Designing a minibinder against a Tat pathway signal sequence domain protein

The site on this alphaproteobacterial protein poses a mixed chemical problem. An exposed strand offers backbone hydrogen bonds, while the side chains around it range from oily leucines and phenylalanines to charged aspartates, glutamates and arginines. A binder has to pair with the strand and accommodate both kinds of neighbor.

Target sequence: MQARLIPATLTLLAATVSVAAAQETAADADPAMQAADATPALSVELNAMTPTEGACRLTFLVENRLGADLDKAVFETVLLTDEGIVDRLTLFDFRDLPQDRRRVRQFDLPNLDCGGLGQVLFNAADSCDGAGIAPGACMDALDLSSRTDVEMAG

Starting 70-residue binder: MDFRERNPGYLPQRLEGRVILLPKDARTAAELREAVRDYPPEDRELVERHIEEIARAREQGIYLLDRYRQ

Predicted complex (target, then binder):
């Protein structure tokens, strides 16, 4: 039987329609997408802890979903031991955090045993600066998580 | 917090049980030494004893304000 459905040469023309549809999603025709992004968040994940010479390297993965660039984000933190005892007060300077971009920030904390750390507490934003960024936005929208045994709270 | 509002651009640094105000924007040992040039001699000596540790931290963006365990 020679009646093959395989000469679907007409299906190749459908590929051009999908390209045009992708361009239309850039318009203001998608208010549900904007509504889903209307909940601002500054995500800070403790991604890893790595022993280094005389220090413990904390690796943070950060994503600024506050709706504008942060030119400067500095947090006051408290490090607690795995026994719940306050170890130190530390500022972490996350530097600039461009809107909707992931950034990795690493900090080598001297004289800290990675295995003895139990919690990182984010007390306050020492700086939360950017055009269109309210001073309280960083703390109000802070979304903390950890891929390690160390708890992130704030 | 009242401290940071009263002393913009400075942070307290506890060194050997004493609190020294150091500028946030001084990152290297040379910058820290310059920043405390006009401090009392005993404060300059105290900072100098710790200057490499302070600088090493700040060059990474870490400000070690206080250590309760040592």
């Amino acid at each position: 039987m020679q009646a093959r459905l395989i000469p679907a040469t007409l299906t190749l023309l459908a590929a051009t329609v999908s390209v045009a549809a992708a361009q239309e999603t850039a318009a203001d025709a998608d208010p549900a997408m904007q509504a889903a992004d209307a909940t601002p968040a500054l995500s800070v994940e403790l991604n890893a802890m790595t022993p280094t010479e005389g220090a413990c390297r904390l690796t943070f993965l950060v994503e600024n979903r506050l709706g504008a660039d942060l030119d400067k984000a500095v947090f006051e933190t408290v490090l607690l031991t795995d026994e719940g005892i306050v170890d130190r007060l530390t500022l972490f300077d996350f530097r600039d955090l461009p809107q909707d971009r992931r950034r990795v920030r690493q900090f080598d904390l001297p004289n800290l045993d990675c295995g003895g750390l139990g919690q990182v507490l984010f007390n306050a934003a020492d700086s939360c600066d950017g055009a269109g960024i309210a001073p309280g936005a960083c703390m109000d929208a802070l979304d903390l998580s950890s891929r390690t045994d160390v708890e992130m709270a704030g | 917090m009242d401290f940071r509002e009263r002393n913009p651009g400075y942070l307290p640094q506890r060194l050997e049980g004493r609190v020294i105000l150091l500028p946030k924007d001084a990152r290297t040992a040379a910058e820290l030494r310059e920043a405390v040039r006009d401090y009392p001699p005993e404060d300059r000596e105290l900072v100098e004893r710790h200057i490499e540790e302070i600088a090493r931290a700040r060059e990474q963006g870490i400000y070690l304000l206080d250590r309760y365990r040592q």

All structures here, and all verdicts on whether a swap helps or harms binding, are computed rather than measured.

At the start, the binder's third strand pairs through Y63, L65 and D66 with target L89 and L91. Flanking loops extend the pairing to target D87 and D93, and the binder's second helix reaches target D108. Each mutant is made from, and compared with, the working design, meaning the best so far. Swaps are always in the binder.

Problem: Does R4M improve predicted recognition of the target?

Solution: No, predicted recognition worsens. Binder R4, in a loop, forms salt bridges with target E76 and D126. Methionine is long but uncharged, and the mutant has no reliable placement on the target. An oily side chain may be a poor neighbor for these acids.

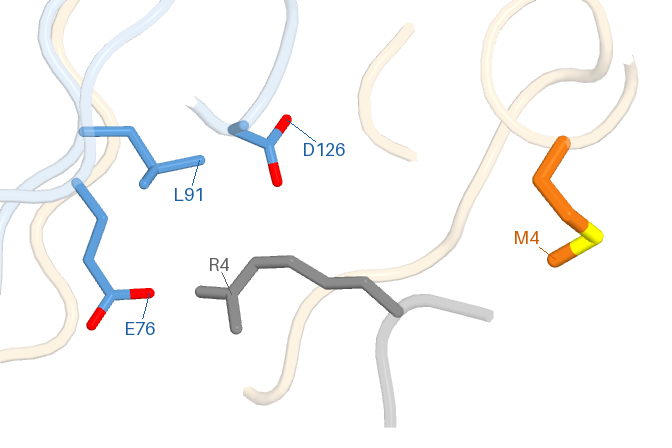
R4M overlaid on the earlier pose near target E76, L91 and D126, with the old side chain gray, the new one orange and target residues blue. Throughout, dashed lines are the polar contacts of just the one model drawn; only those that persist from model to model count as bonds in the text.

Problem: Would L11F, I62V and D66E together strengthen the modelled grip?

Solution: No, the modelled grip weakens. In the binder's first strand, L11 rests on target L91. In its third, I62 lies against target F92, F107, D108 and L109, and D66 pairs with the backbone of target L89. The mutant's position is uncertain, and no single swap can be blamed.

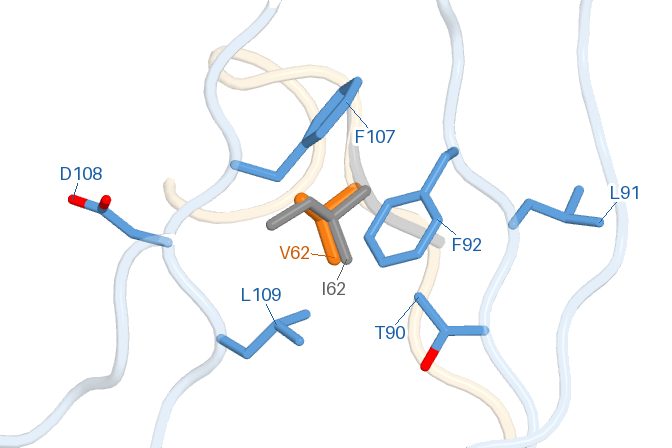
I62V beside target F92, F107, D108 and L109.

Problem: How is R4F predicted to fare against the working design?

Solution: It fares far worse. Phenylalanine cannot replace the salt bridges to target E76 and D126, and no dependable complex emerges. The drop exceeds that with methionine, perhaps because a rigid, oily ring is harder to accommodate beside the acids.

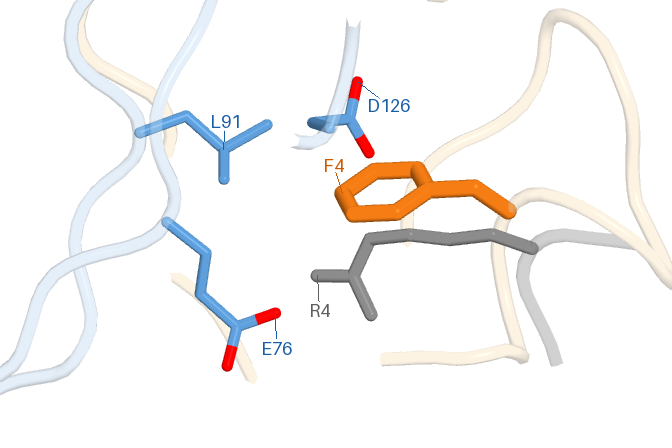
R4F overlaid on the earlier pose near target E76, L91 and D126.

Problem: If we introduce Q60S, should we expect the binder to improve?

Solution: Yes, improvement is expected. Binder Q60, in the second helix, touches target D108 and hydrogen-bonds to its backbone. Serine keeps both interactions and also meets target F107. Binder E53 now reaches target P110 and N111, while binder R56 bonds to the backbone of target E53. The shorter side chain may let the helix settle closer. Q60S joins the working design.

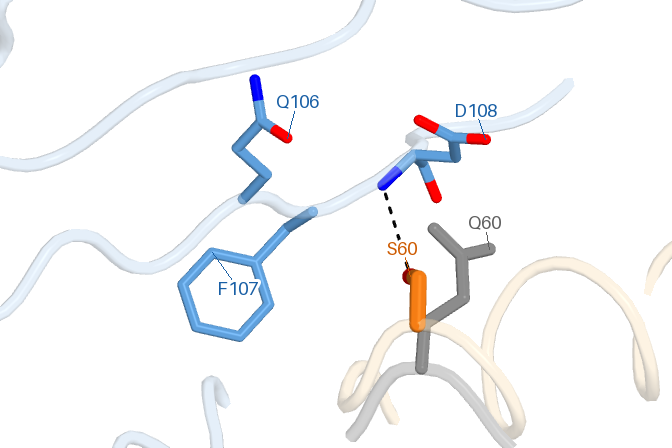
Q60S beside target Q106, F107 and D108.

Problem: Would L64Q change the predicted binding?

Solution: Yes, it becomes much weaker. Binder L64, in the third strand, only grazes target R88, L89 and T90, yet with glutamine the binder finds no clear position. Such light contact does not explain the loss, though leucine may help support the strand.

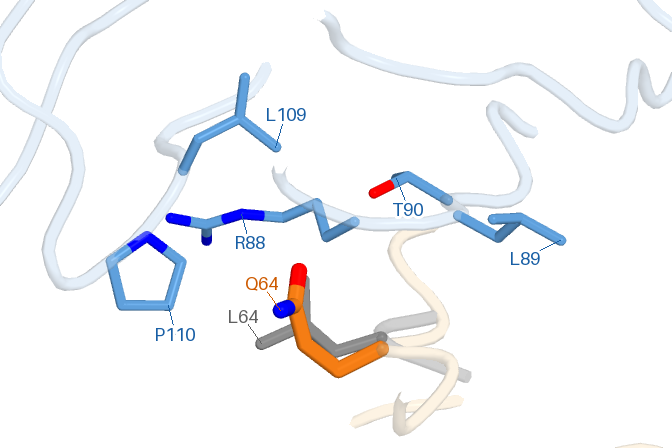
L64Q beside target R88, L89, T90 and P110.

Problem: Does L65Y give better recognition in the prediction?

Solution: No, it is far worse. Binder L65 pairs with the backbone of target L89 and nestles against target L89 and L91. The tyrosine mutant cannot be placed reliably. A larger ring with a polar tip probably fits this patch of leucines badly.

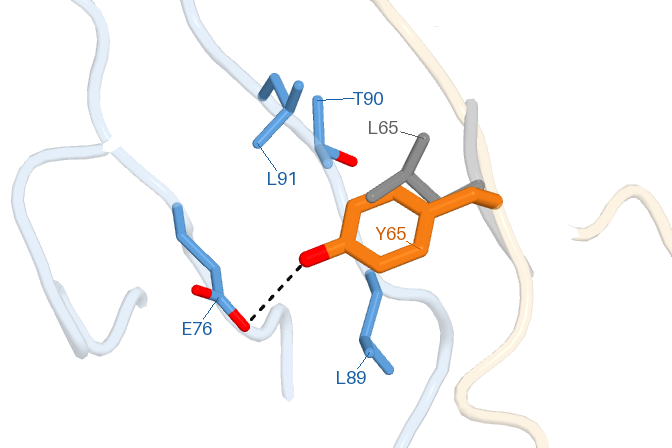
L65Y beside target E76, L89, T90 and L91.

Problem: Would I62A tighten the computed grip on the target?

Solution: Yes, the computed grip tightens greatly. Binder I62 presses on target T90, F92, F107 and L109. Alanine keeps only the two phenylalanines, while binder R56 gains contact with target D108. Isoleucine may be too bulky here, with a methyl group allowing a better fit of strand and helix. I62A is carried forward.

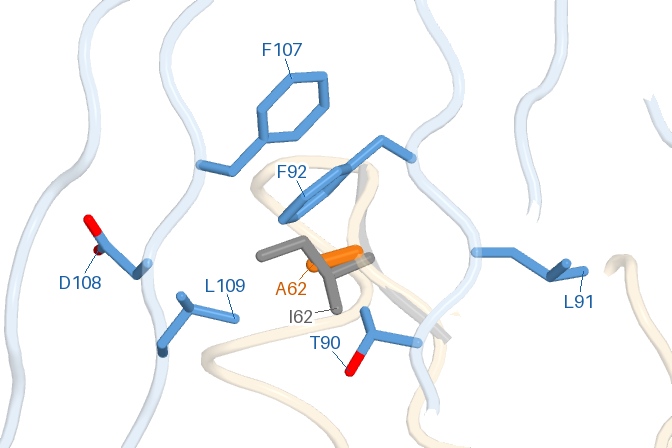
I62A beside target T90, F92, F107 and L109.

Problem: How does L64N compare with the working design in the prediction?

Solution: It does far worse. Binder L64 now leans on target R88. Asparagine trades that for a hydrogen bond to target T90, while binder R56 loses its packing on target D108 and binder L65 its packing on target L89. The new bond apparently cannot make up for the poorer fit.

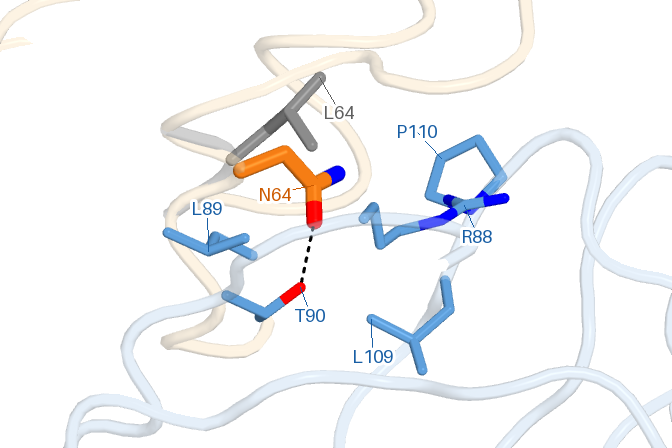
L64N beside target R88, L89 and T90.

Problem: Should we expect Q13V to improve the binder?

Solution: Yes, expect a gain. Neither glutamine nor valine at this position in the binder's first strand makes steady contact with the target, so contacts do not explain it. Valine favors strands and might steady the fold. The working design takes on Q13V.

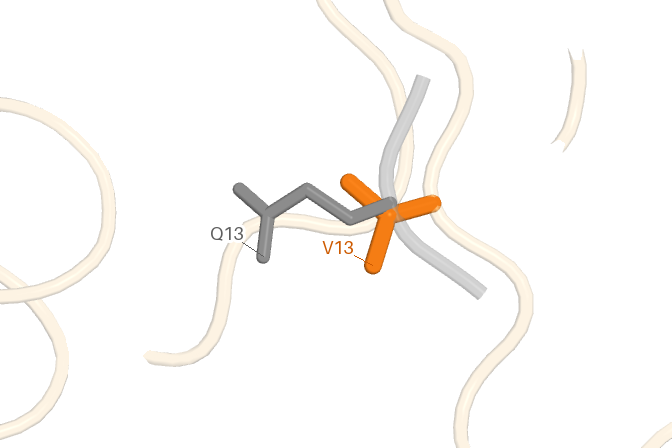
Q13V, with no target residue close enough to draw.

Problem: Would G61F alter how strongly the binder is predicted to bind?

Solution: Yes, predicted binding falls sharply. Binder G61, in the loop between the second helix and third strand, makes a backbone hydrogen bond with target D93. Phenylalanine leaves the complex ill-defined. The turn may need glycine's flexibility or lack room for a side chain.

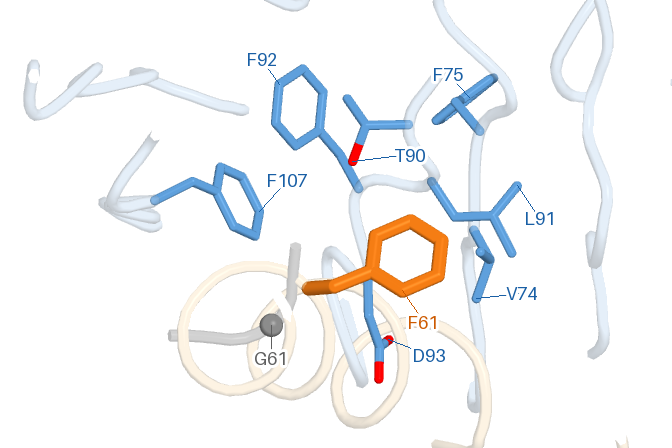
G61F overlaid on the earlier pose near target F92, D93 and F107.

Problem: Does Q70L confer better modelled recognition?

Solution: No, modelled recognition is much poorer. The binder's terminal residue has no lasting target contact in either form. Elsewhere, binder R56 loses target P110, binder Y63 its hydrogen bond to target T90, and binder L64 its packing on target R88. How the swap causes these losses is unclear.

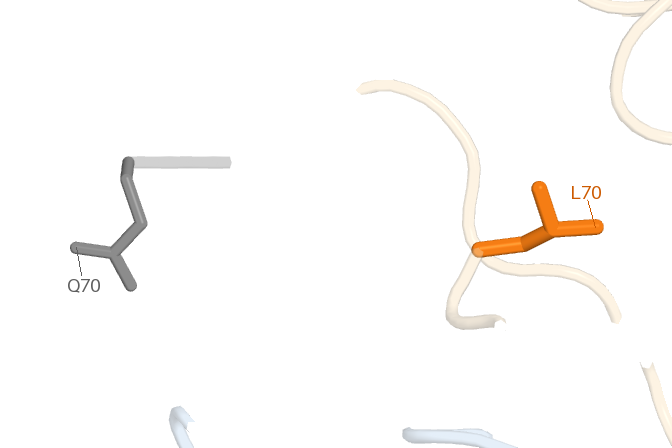
Q70L with the old binder overlaid on the new pose and no target residue close enough to draw.

Problem: Would G61N strengthen the predicted hold on the target?

Solution: No, the predicted hold is far weaker. Asparagine can often replace glycine in turns, but here the binder, previously paired with target D93 through this residue, has no convincing placement. With phenylalanine also costly, this loop seems to need glycine itself.

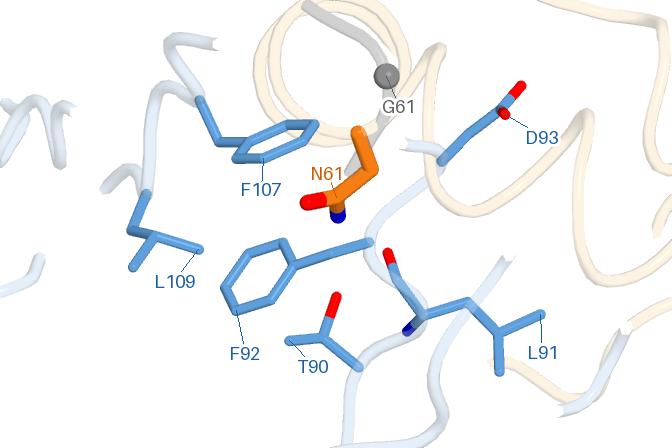
G61N overlaid on the earlier pose near target F92, D93 and F107.

Problem: How should we expect S60D to fare?

Solution: Expect it to fare far worse. Binder S60 tucks against target F107 and D108 and bonds to the latter's backbone. With aspartate, no trustworthy arrangement appears. Unlike glutamine or serine, it is negative and has no side-chain hydrogen-bond donor, so it probably repels target D108.

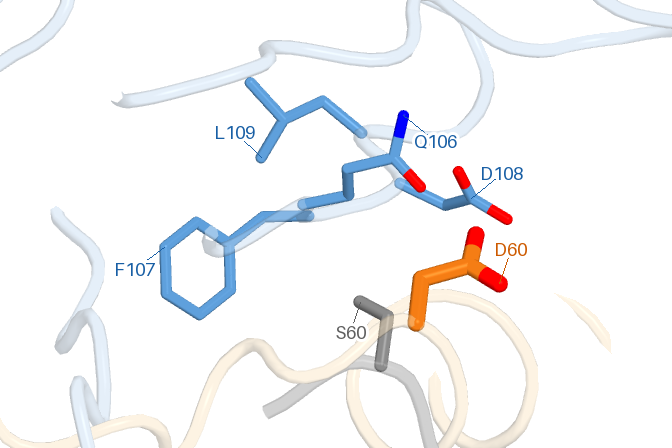
S60D overlaid on the earlier pose near target F107, D108 and L109.

Problem: If we make R56D, is an improvement expected?

Solution: No, expect a steep decline. From the second helix, binder R56 forms a salt bridge with target D108, lies on target P110, and hydrogen-bonds to target T52 and the backbone of target E53. The mutant's placement is unresolved. Aspartate avoids arginine's like-charge approach to target R57, but is probably too short for these contacts and repelled by target D108.

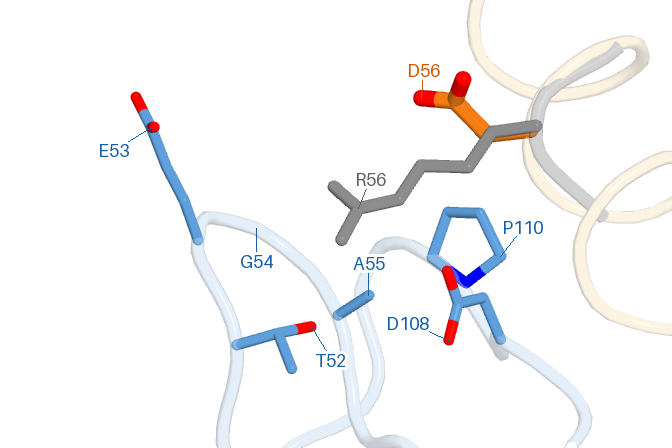
R56D overlaid on the earlier pose near target T52, E53, D108 and P110.

Problem: Would L64V make any difference to computed binding?

Solution: Yes, it is far weaker. Binder L64 rests on target R88, and the valine mutant does not settle into a definite position. Valine is oily and suits strands, so leucine's length and shape seem to matter as well as its nonpolar character.

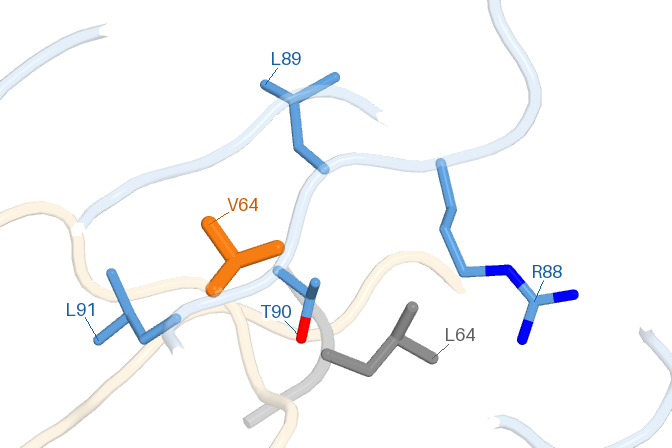
L64V overlaid on the earlier pose near target R88, L89 and T90.

Problem: Do E53K, A62L and L64F together improve predicted recognition?

Solution: No, it worsens greatly. Binder E53 touches target P110, binder A62 meets target F92 and F107, and binder L64 meets target R88. Reversing a charge and enlarging two side chains leaves no credible complex. Crowding would fit the earlier result with I62A, but the effects cannot be separated.

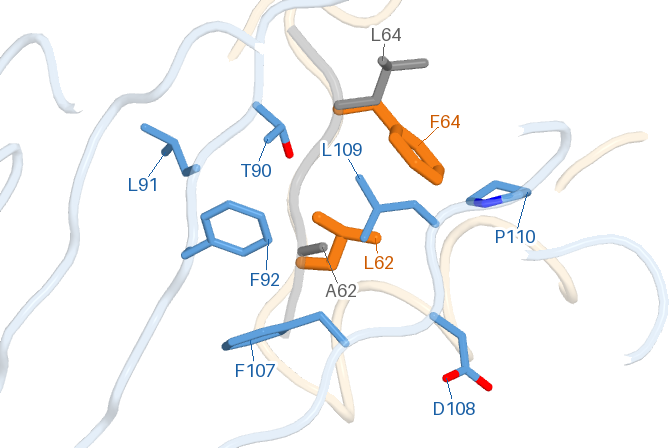
A62L and L64F beside target F92, F107, L109 and P110.

Problem: Would A57R firm up the modelled grip?

Solution: No, the modelled grip loosens greatly. Binder A57, in the second helix, sits against target P110. With arginine the binding position is uncertain. A long, charged side chain probably cannot fit where a methyl group meets the proline ring.

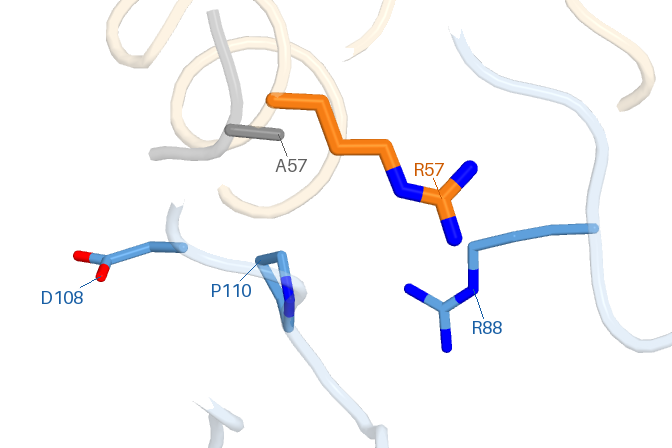
A57R overlaid on the earlier pose near target R88, D108 and P110.

Problem: How is Y68R predicted to compare with the working design?

Solution: It comes out far worse. Binder Y68, in the loop after the third strand, covers target V86, D87 and L89 and pairs with the backbone of target D87. The arginine mutant has no well-supported placement. Despite the nearby acid, this spot seems to prefer a broad ring to a positive charge.

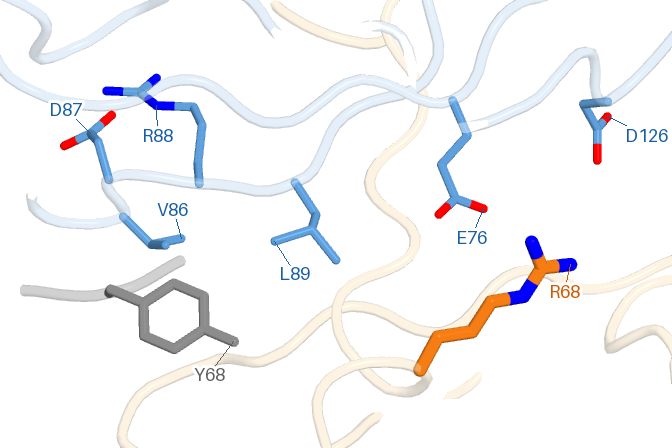
Y68R overlaid on the earlier pose near target V86, D87, R88 and L89.

Problem: With R4Q, N7R and R67S together, should we expect a better binder?

Solution: Yes, improvement is expected. All three lie in binder loops. R4Q gives up the remaining salt bridge with target D126, so that bridge is dispensable in this combination. Position 7 has no steady target contact before or after. Binder R67 presses against the like-charged target R88, whereas serine only brushes target D87 and R88. Easing that repulsion may help, although binder R69 now approaches target R88 and binder Y68 loses its backbone bond with target D87. No swap can be credited alone, and all three are kept.

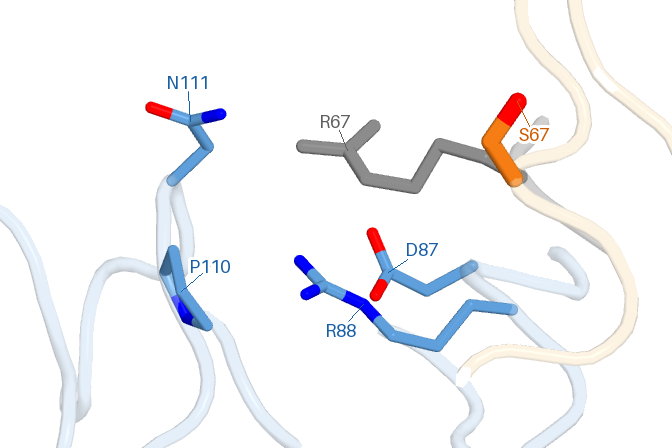
R67S beside target D87, R88, P110 and N111.

The best design overall carries R4Q, N7R, Q13V, Q60S, I62A and R67S. It is predicted to bind far better than the start, with a confidently modelled interface.

Final sequence: MDFQERRPGYLPVRLEGRVILLPKDARTAAELREAVRDYPPEDRELVERHIEEIARARESGAYLLDSYRQ

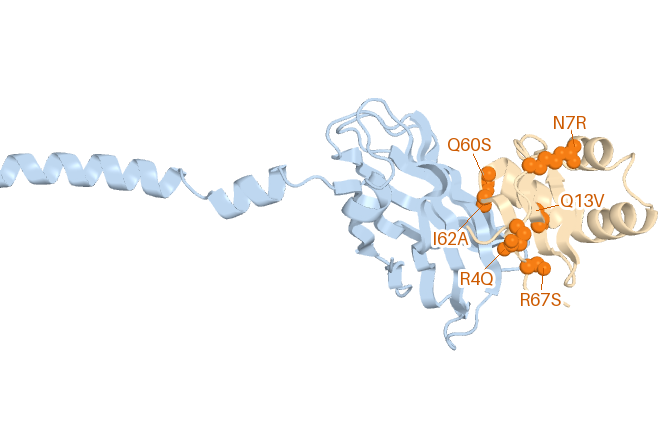
The final complex, with the target pale blue, the binder pale orange and the side chains that differ from the start as orange spheres.

The predictions favor a binder that pairs its strand with target L89 and L91 through positions 63, 65 and 66, with glycine at 61 bonding to target D93. Around that pairing they favor leucine at 64 and 65 and tyrosine at 68. Where the binder meets target F92, F107, D108 and P110, they favor small side chains: alanine at 62, serine at 60 and alanine at 57. A long, positive arginine at 56 reaches target D108 and its neighbors, and binder E53 ends up in a salt bridge with target R88.

The predictions disfavor acids at binder positions 56 and 60, bulk at 57, 61, 62 and 65, polar or shorter replacements at 64, arginine at 68, and oily residues at 4 and 70. Valine at 13 is favored without touching the target, while the benefit of removing the positive charge at 67 remains an inference from a combined mutant.